# A nanobody against a winged helix-turn-helix protein

The target is a winged helix-turn-helix domain-containing protein from Alphaproteobacteria.

Target sequence: MPVPDYETMMLPVLRLFAEGATNVSACLPALKAQFGISDQEADELLPSGTMTYLSNRAHWARTYLSKAGLLSSPRRNQHVITEKGQRFLATHPARIDNTVLAQFDDFQSWVSKPRTPLDPDGRRPARR

Starting nanobody, numbered sequentially like the target: QVQLQESGGGLVQAGGSLRLSCAASGRTSSVESMGWFRKAPGKEREFVAAINLDGGTTYYADSVKGRFAFSRDNAKNTVYLQMNSLKPEDTAVYYCVADDNPYFGSESEREIDYWGQGTQVTVSS

Co-folded model of the target and the binder:
């Protein structure tokens, strides 16, 4: 099966951290298995050649979960489920996506805050 | 929570070299990657180079491969961009960036959390 988008990976990623994963690389074998991702699909590189689609999308899922306060990063490349993340999993959600993350104040703050400097011509890059 | 301070920009003749520095301060434990974007007049903002801070893997835009080299000083939370064989088309404002995603490029510009104020590099012919 093709590599899912980063939103589809959010709930599986959060569960894996709740189960003891400490970084995204440790999640990749389980994500590959859970989504039925073939070896060929798991090895497929982004057009830039910098990384695989699987790794890229899993890292973005983790980043967004962190922005919502469901994970924290006490050390580089080390992530931990927060009390907020544990409470959210206890509600037995069927899916996490950006609509779900919008319920969290930290995520709303992150989404609404301008981060990018204006271009020299006065334009501001749009948010995704 | 993270502040980025660039230095090392300036005016240089074509074929010359400059070394940009970027020092990160504040809550740097969540930073997984650092890098550089540039904005030239009349062009879109462009990815230049980045480093994954957990393994030191560096990667570059095709336009700068072989000419630019990324390095870091972990003790100082500082990264460097050595720019060699500079061309007039390298003229731009260079922005240091930092993010909690270990991988970024042109496709992720809008997601990047922290940007420096920029340093001007001007390459004269």

All structures and binding effects described here are predicted by computation, not measured in a laboratory.

## CDR3 against the target's helices

The first step, N101F in the binder's CDR3, gives a predicted loss. The asparagine lies against target W60 and hydrogen-bonds to target T63, both in a helical region. Phenylalanine is bulkier and cannot make that bond. The variant has no reliable pose, so its contacts are unknown.

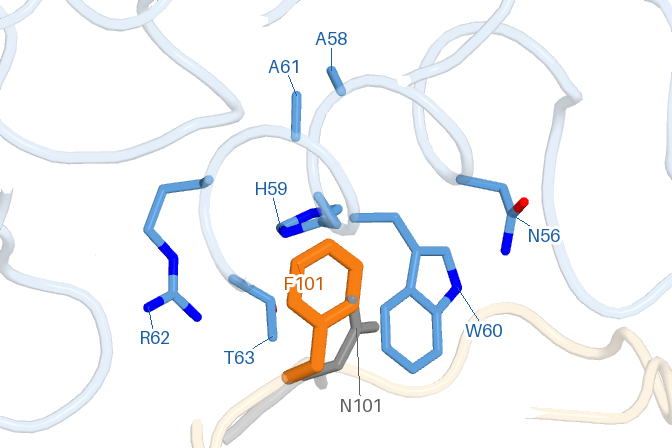
N101F overlaid on the earlier pose near target H59, W60 and T63, with the old side chain gray, the new one orange and target residues blue. These views use one predicted model apiece and draw its polar contacts as dashes; a bond that most other predictions lack is treated as absent in the text.

With N101R instead, predicted affinity decreases. The nanobody docks differently, and the arginine rests against target W110 and R115, close to the latter's positive charge. A long cationic side chain appears to be a poor substitute for the compact amide beside target T63.

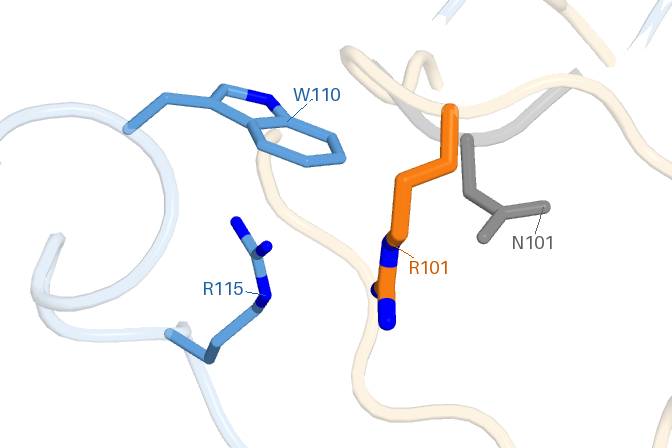
N101R near target W110 and R115, with the old binder overlaid on the new pose.

Combining D100Q, N101Y and E111A in CDR3 is predicted to be severely damaging. In the parent sequence, D100 forms salt bridges with target R62 and K67, and E111 forms one with target R128. The mutations remove these negative charges along with the amide at 101. No dependable pose emerges, and the loss cannot be assigned to any one change.

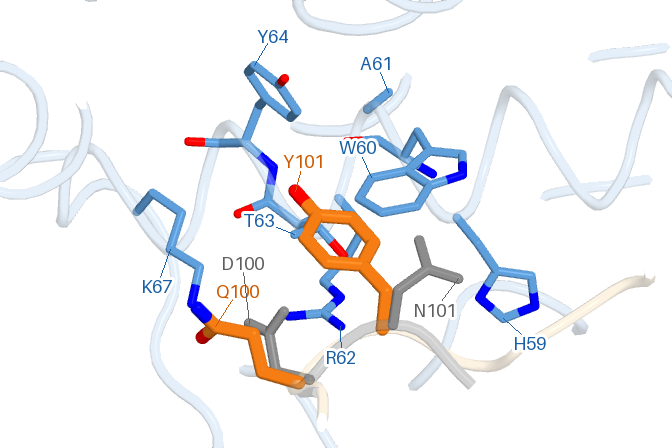
D100Q and N101Y overlaid on the earlier pose near target W60, R62, T63 and K67.

## CDR1 and the far end of CDR3

The CDR1 pair S29H and E32Y brings a large predicted loss. Binder S29 only grazes the target loop from S73 to R76, while E32 leans on target R76 and hydrogen-bonds to the backbone of N77. Rings may crowd this loop, and tyrosine removes an acid from basic surroundings, but the variant cannot be placed reliably enough to tell.

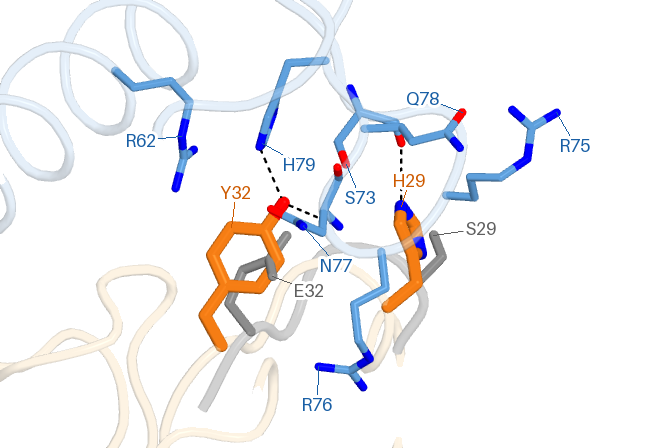
S29H and E32Y beside target S73, R75, R76 and N77.

The next step joins G55S in CDR2 with R110Y and E111D in CDR3, and predicted affinity increases. Position 55 makes no lasting contact before or after. Like the arginine, binder Y110 lies along the target's tail from A126 to R128 and bonds to the A126 backbone, and its own backbone now bonds to target R115. The shorter D111 gives up the salt bridge to target R128, stays against W60 and gains a hydrogen bond to Y64.

Elsewhere, binder S29 and Y95 gain hydrogen bonds to the backbones of target R76 and L118, respectively, and binder Y103 reaches target L46. The individual contributions are unresolved, and all three mutations enter the parent sequence.

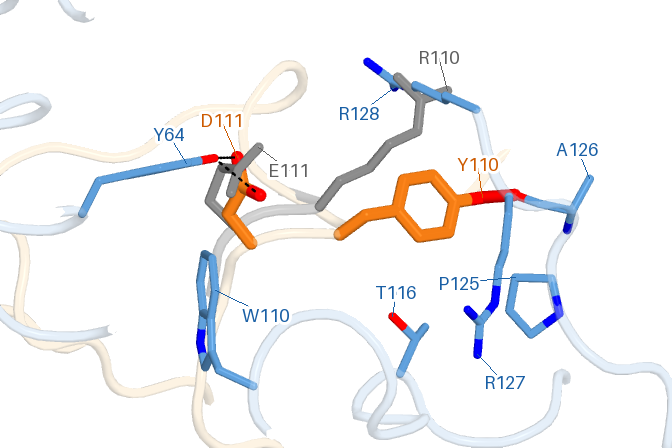
R110Y and E111D near target Y64, W110 and A126 to R128.

## The middle of CDR3

On this background, N101F with S106P is predicted to be strongly damaging. Binder N101 now bonds to the backbone of target H59 as well as to T63, which phenylalanine cannot do. S106 has no persistent contact, although proline could restrict the loop's shape. The variant yields no trustworthy pose to separate these possibilities.

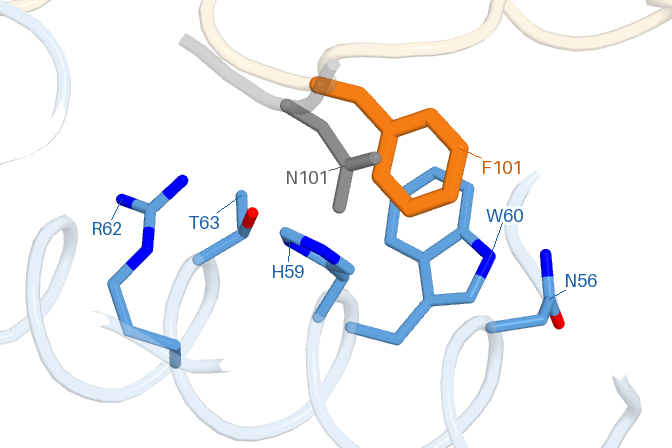
N101F near target H59, W60 and T63.

Pairing N101F with F104L also produces a large predicted loss. Neither residue at binder position 104 touches the target consistently. F101 packs against target M51, N56, H59 and W60, but the asparagine's hydrogen bonds are gone. The pose shifts: binder S29 trades its bond with target R76 for contacts with S73 and R75, and binder E32 lets go of R76 and N77. Broader packing does not seem to repay the lost polar anchoring.

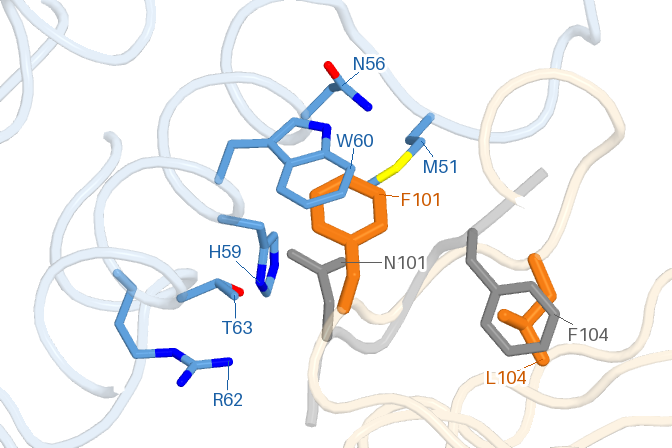
N101F and F104L, with target M51, N56, H59, W60 and T63.

Predicted affinity decreases with Y103F and S106M. Binder Y103 lies against target L46, T50 and M51, whereas phenylalanine keeps M51 and moves to H59. M106 touches target T50, which the serine did not. Hydrogen bonds from binder Y95, N101 and Y110 also disappear. The tyrosine hydroxyl may help seat the loop, though the methionine could equally be responsible.

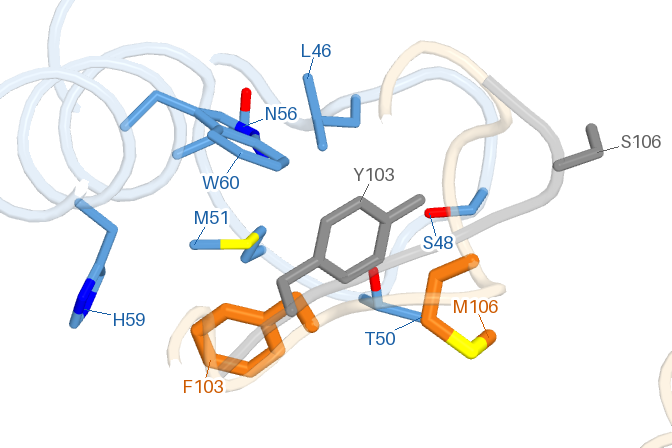
Y103F and S106M near target L46, T50, M51 and H59.

Tested alone on the current parent sequence, N101F gives a large predicted loss. The ring retains contact with target W60 but forfeits the bonds to H59 and T63. The pose slips, detaching binder S29 and E32 from target R76 and framework K39 from target P120. This mutation alone suffices to disturb distant parts of the interface, suggesting that N101 helps position the whole nanobody.

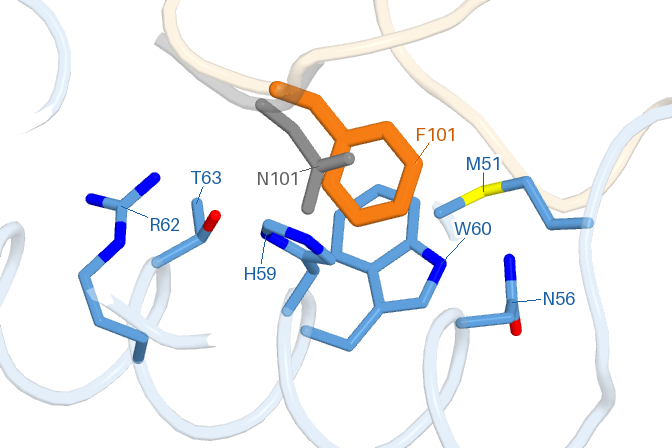
N101F beside target H59, W60 and T63.

## CDR3 between the helices and the tail

The binder mutation Y110W is predicted to be damaging. Tryptophan still lies against target A126 and R127 and finds a hydrogen bond to the R127 backbone. However, it loses the packing on R128 and the bonds to R115 and A126. Binder S29 and Y103 also lose contacts, with target R76 and T50 respectively. The larger ring seems to fit the tail less well.

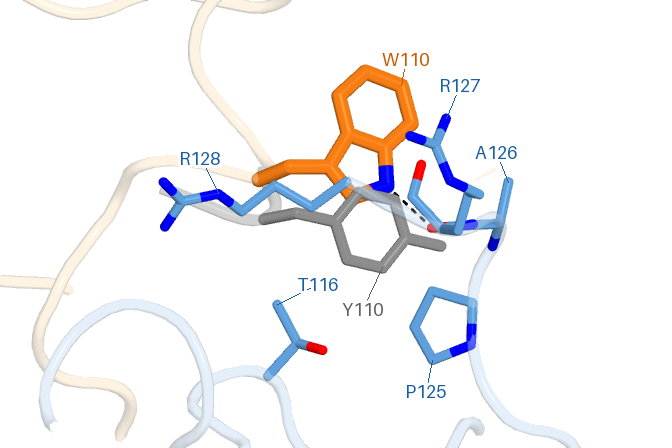
Y110W along target A126, R127 and R128.

D99I together with Y110R, which restores the original arginine, delivers a large predicted gain. Binder D99 scarcely reaches target W60, whereas isoleucine packs against it. R110 exchanges the tyrosine's contacts for a bond from its own backbone to target R124. In CDR1, E32 leaves target R76 and forms a salt bridge with R62, while S29 engages S73 and R75. Framework K39 and R45 lose contacts with target P120 and P117.

A hydrophobic side chain against an indole ring, in place of a charge that is costly to bury, plausibly explains the gain, but this step does not isolate it. Both mutations are carried forward.

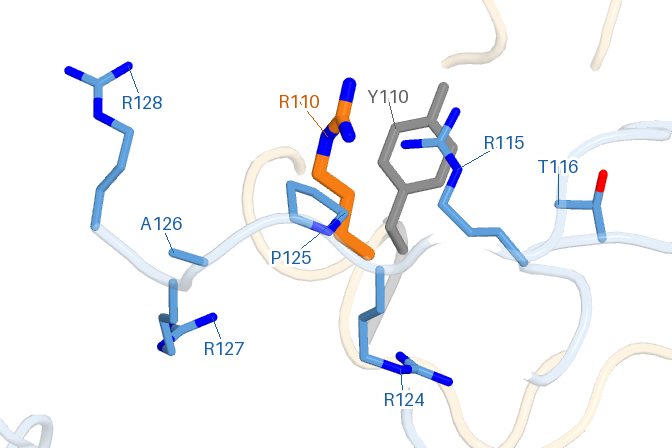
Y110R near target R115, R124 and A126 to R128.

## CDR2 and neighboring loops

T28E in CDR1 with D54N in CDR2 results in a predicted loss. Both original residues only brush the target loop around R76. The backbone of binder E28 now bonds to target R76, and N54 packs against and hydrogen-bonds to target N77. Further away, binder D111 swaps its bond to target Y64 for a salt bridge with R128. These mostly added contacts do not readily explain the outcome.

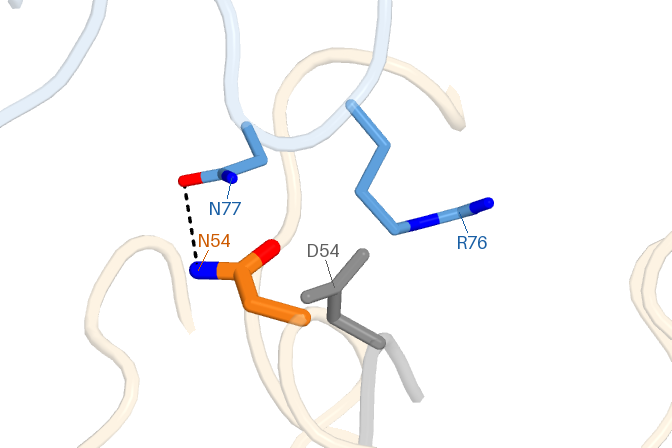
D54N beside target R76 and N77.

The single CDR2 mutation Y59W is predicted to be advantageous. Both rings rest on target T50, and the broader indole may cover this loop residue better. Binder K39 regains target P120, and binder R110 gains contacts with target R115 and R128, while binder Y95 leaves target L118. The benefit may therefore be partly indirect. W59 joins the parent sequence.

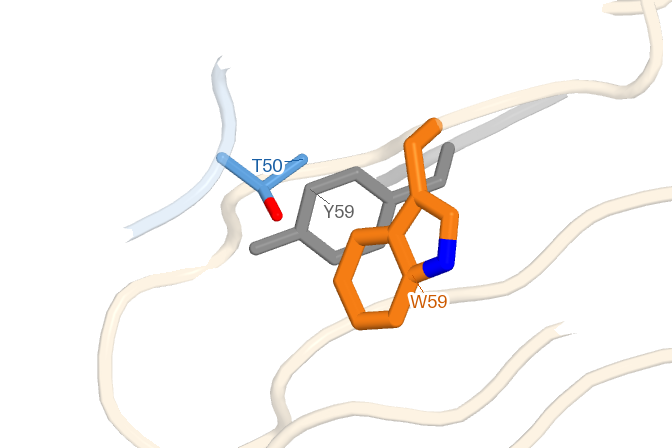
Y59W against target T50.

Predicted affinity decreases sharply when V31Y, D54K and N101F are combined. Binder V31 bonds to target R76 through its backbone, so tyrosine adds bulk at a close approach, and K54 puts a positive charge near the same arginine. With no credible pose, neither effect can be assessed, and N101F is already predicted to be harmful alone.

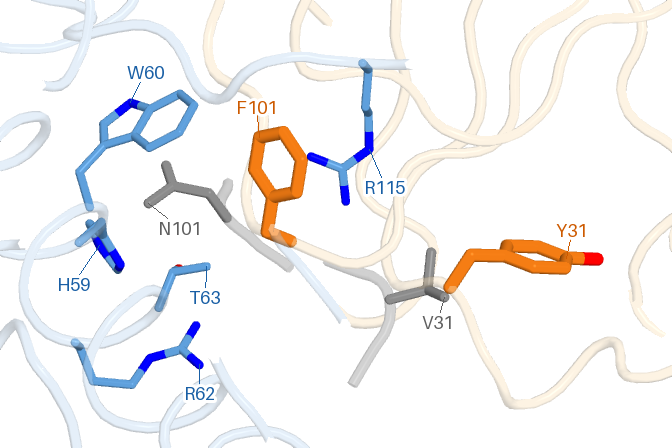
V31Y and N101F, with target H59, W60, T63 and R115.

N101D in CDR3 causes a large predicted loss. Aspartate is almost the same shape as asparagine, but it is charged and lacks the amide's hydrogen-bond donor. The nanobody adopts another pose, in which D101 forms a salt bridge with target R115 and abandons H59, W60 and T63. Matching size is apparently not enough at this site.

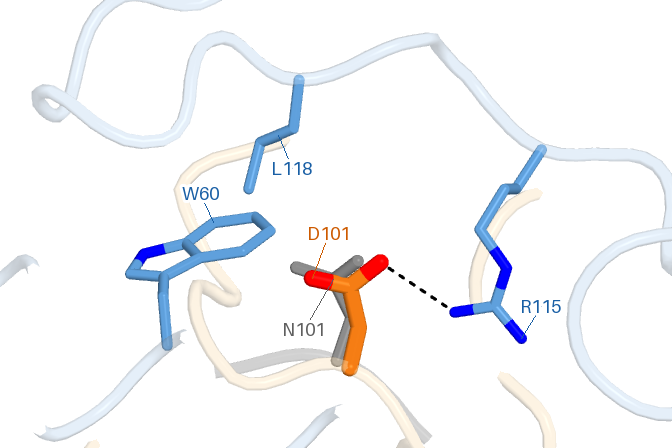
N101D with target W60, R115 and L118, the old binder overlaid on the new pose.

L53M in CDR2 with N101S in CDR3 is predicted to be damaging. Methionine packs on target R76 as leucine does, and binder E109 gains contacts with target T116 and P125. Serine keeps target W60 but bonds to neither H59 nor T63, perhaps because it is too short. That makes N101S the likelier cause, although it is not tested alone.

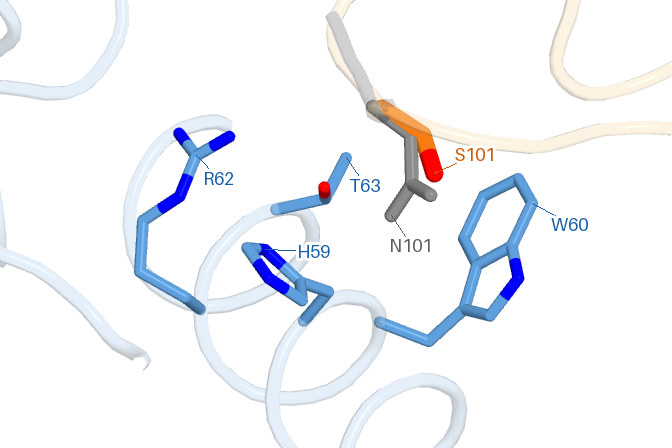
N101S near target H59, W60 and T63.

L53E with D100L leads to a large predicted loss. The nanobody binds in a different pose, with E53 forming a salt bridge to target R76 in place of leucine's packing. Binder D100 had salt bridges to target R62 and K67, backbone hydrogen bonds to R62 and T63, and packing on T63. L100 has only a backbone bond to K67. A new charge pair in CDR2 probably cannot replace this central network.

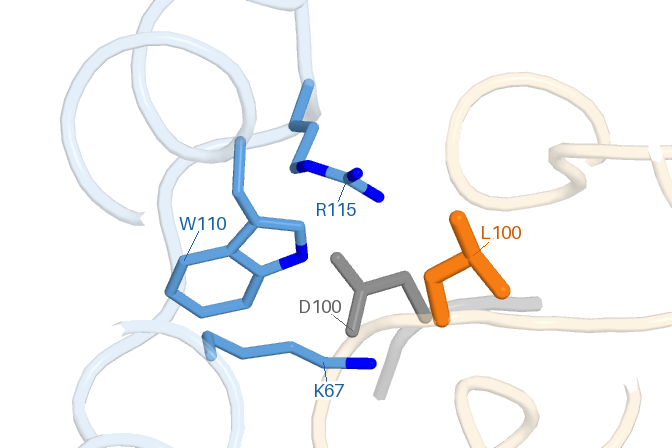
D100L with target K67, W110 and R115, the old binder overlaid on the new pose.

## What the target asks of a binder

The best design carries G55S, Y59W, D99I and E111D. It shows a large predicted gain over the start, and its interface is modelled with confidence.

Final sequence: QVQLQESGGGLVQAGGSLRLSCAASGRTSSVESMGWFRKAPGKEREFVAAINLDSGTTWYADSVKGRFAFSRDNAKNTVYLQMNSLKPEDTAVYYCVAIDNPYFGSESERDIDYWGQGTQVTVSS

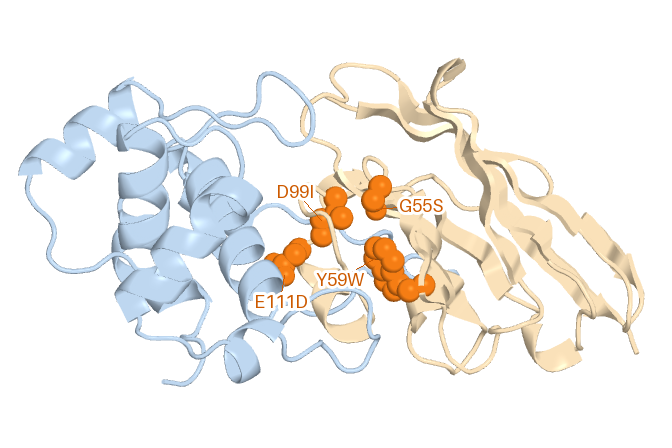
The final complex, with the target pale blue, the binder pale orange and side chains that differ from the start as orange spheres.

The predictions favor a CDR3 anchored on the target's helices: an acid at 100 between target R62 and K67, and a neutral asparagine at 101 bonded to H59 and T63. Around this core, they favor hydrophobic I99 against target W60, Y103 against L46, T50 and M51, and a broad aromatic at CDR2 position 59 over T50. The support for D100, I99 and Y103 comes from combined mutations.

The favored design also meets polar target groups with acids: binder E32 with R62, D111 with Y64, and D113 with K67. CDR1 holds the target's S73 to N77 loop largely through backbone hydrogen bonds, while binder R110 and framework R45, Y95 and W115 hold the tail.

The predictions argue most clearly against replacing N101, since every variant that does so fares worse. They also disfavor tryptophan at binder position 110 and, less directly, uncharged residues at 100 and bulky rings in CDR1. New contacts seem to be worth little when they come at the expense of the central hydrogen bonds and salt bridges.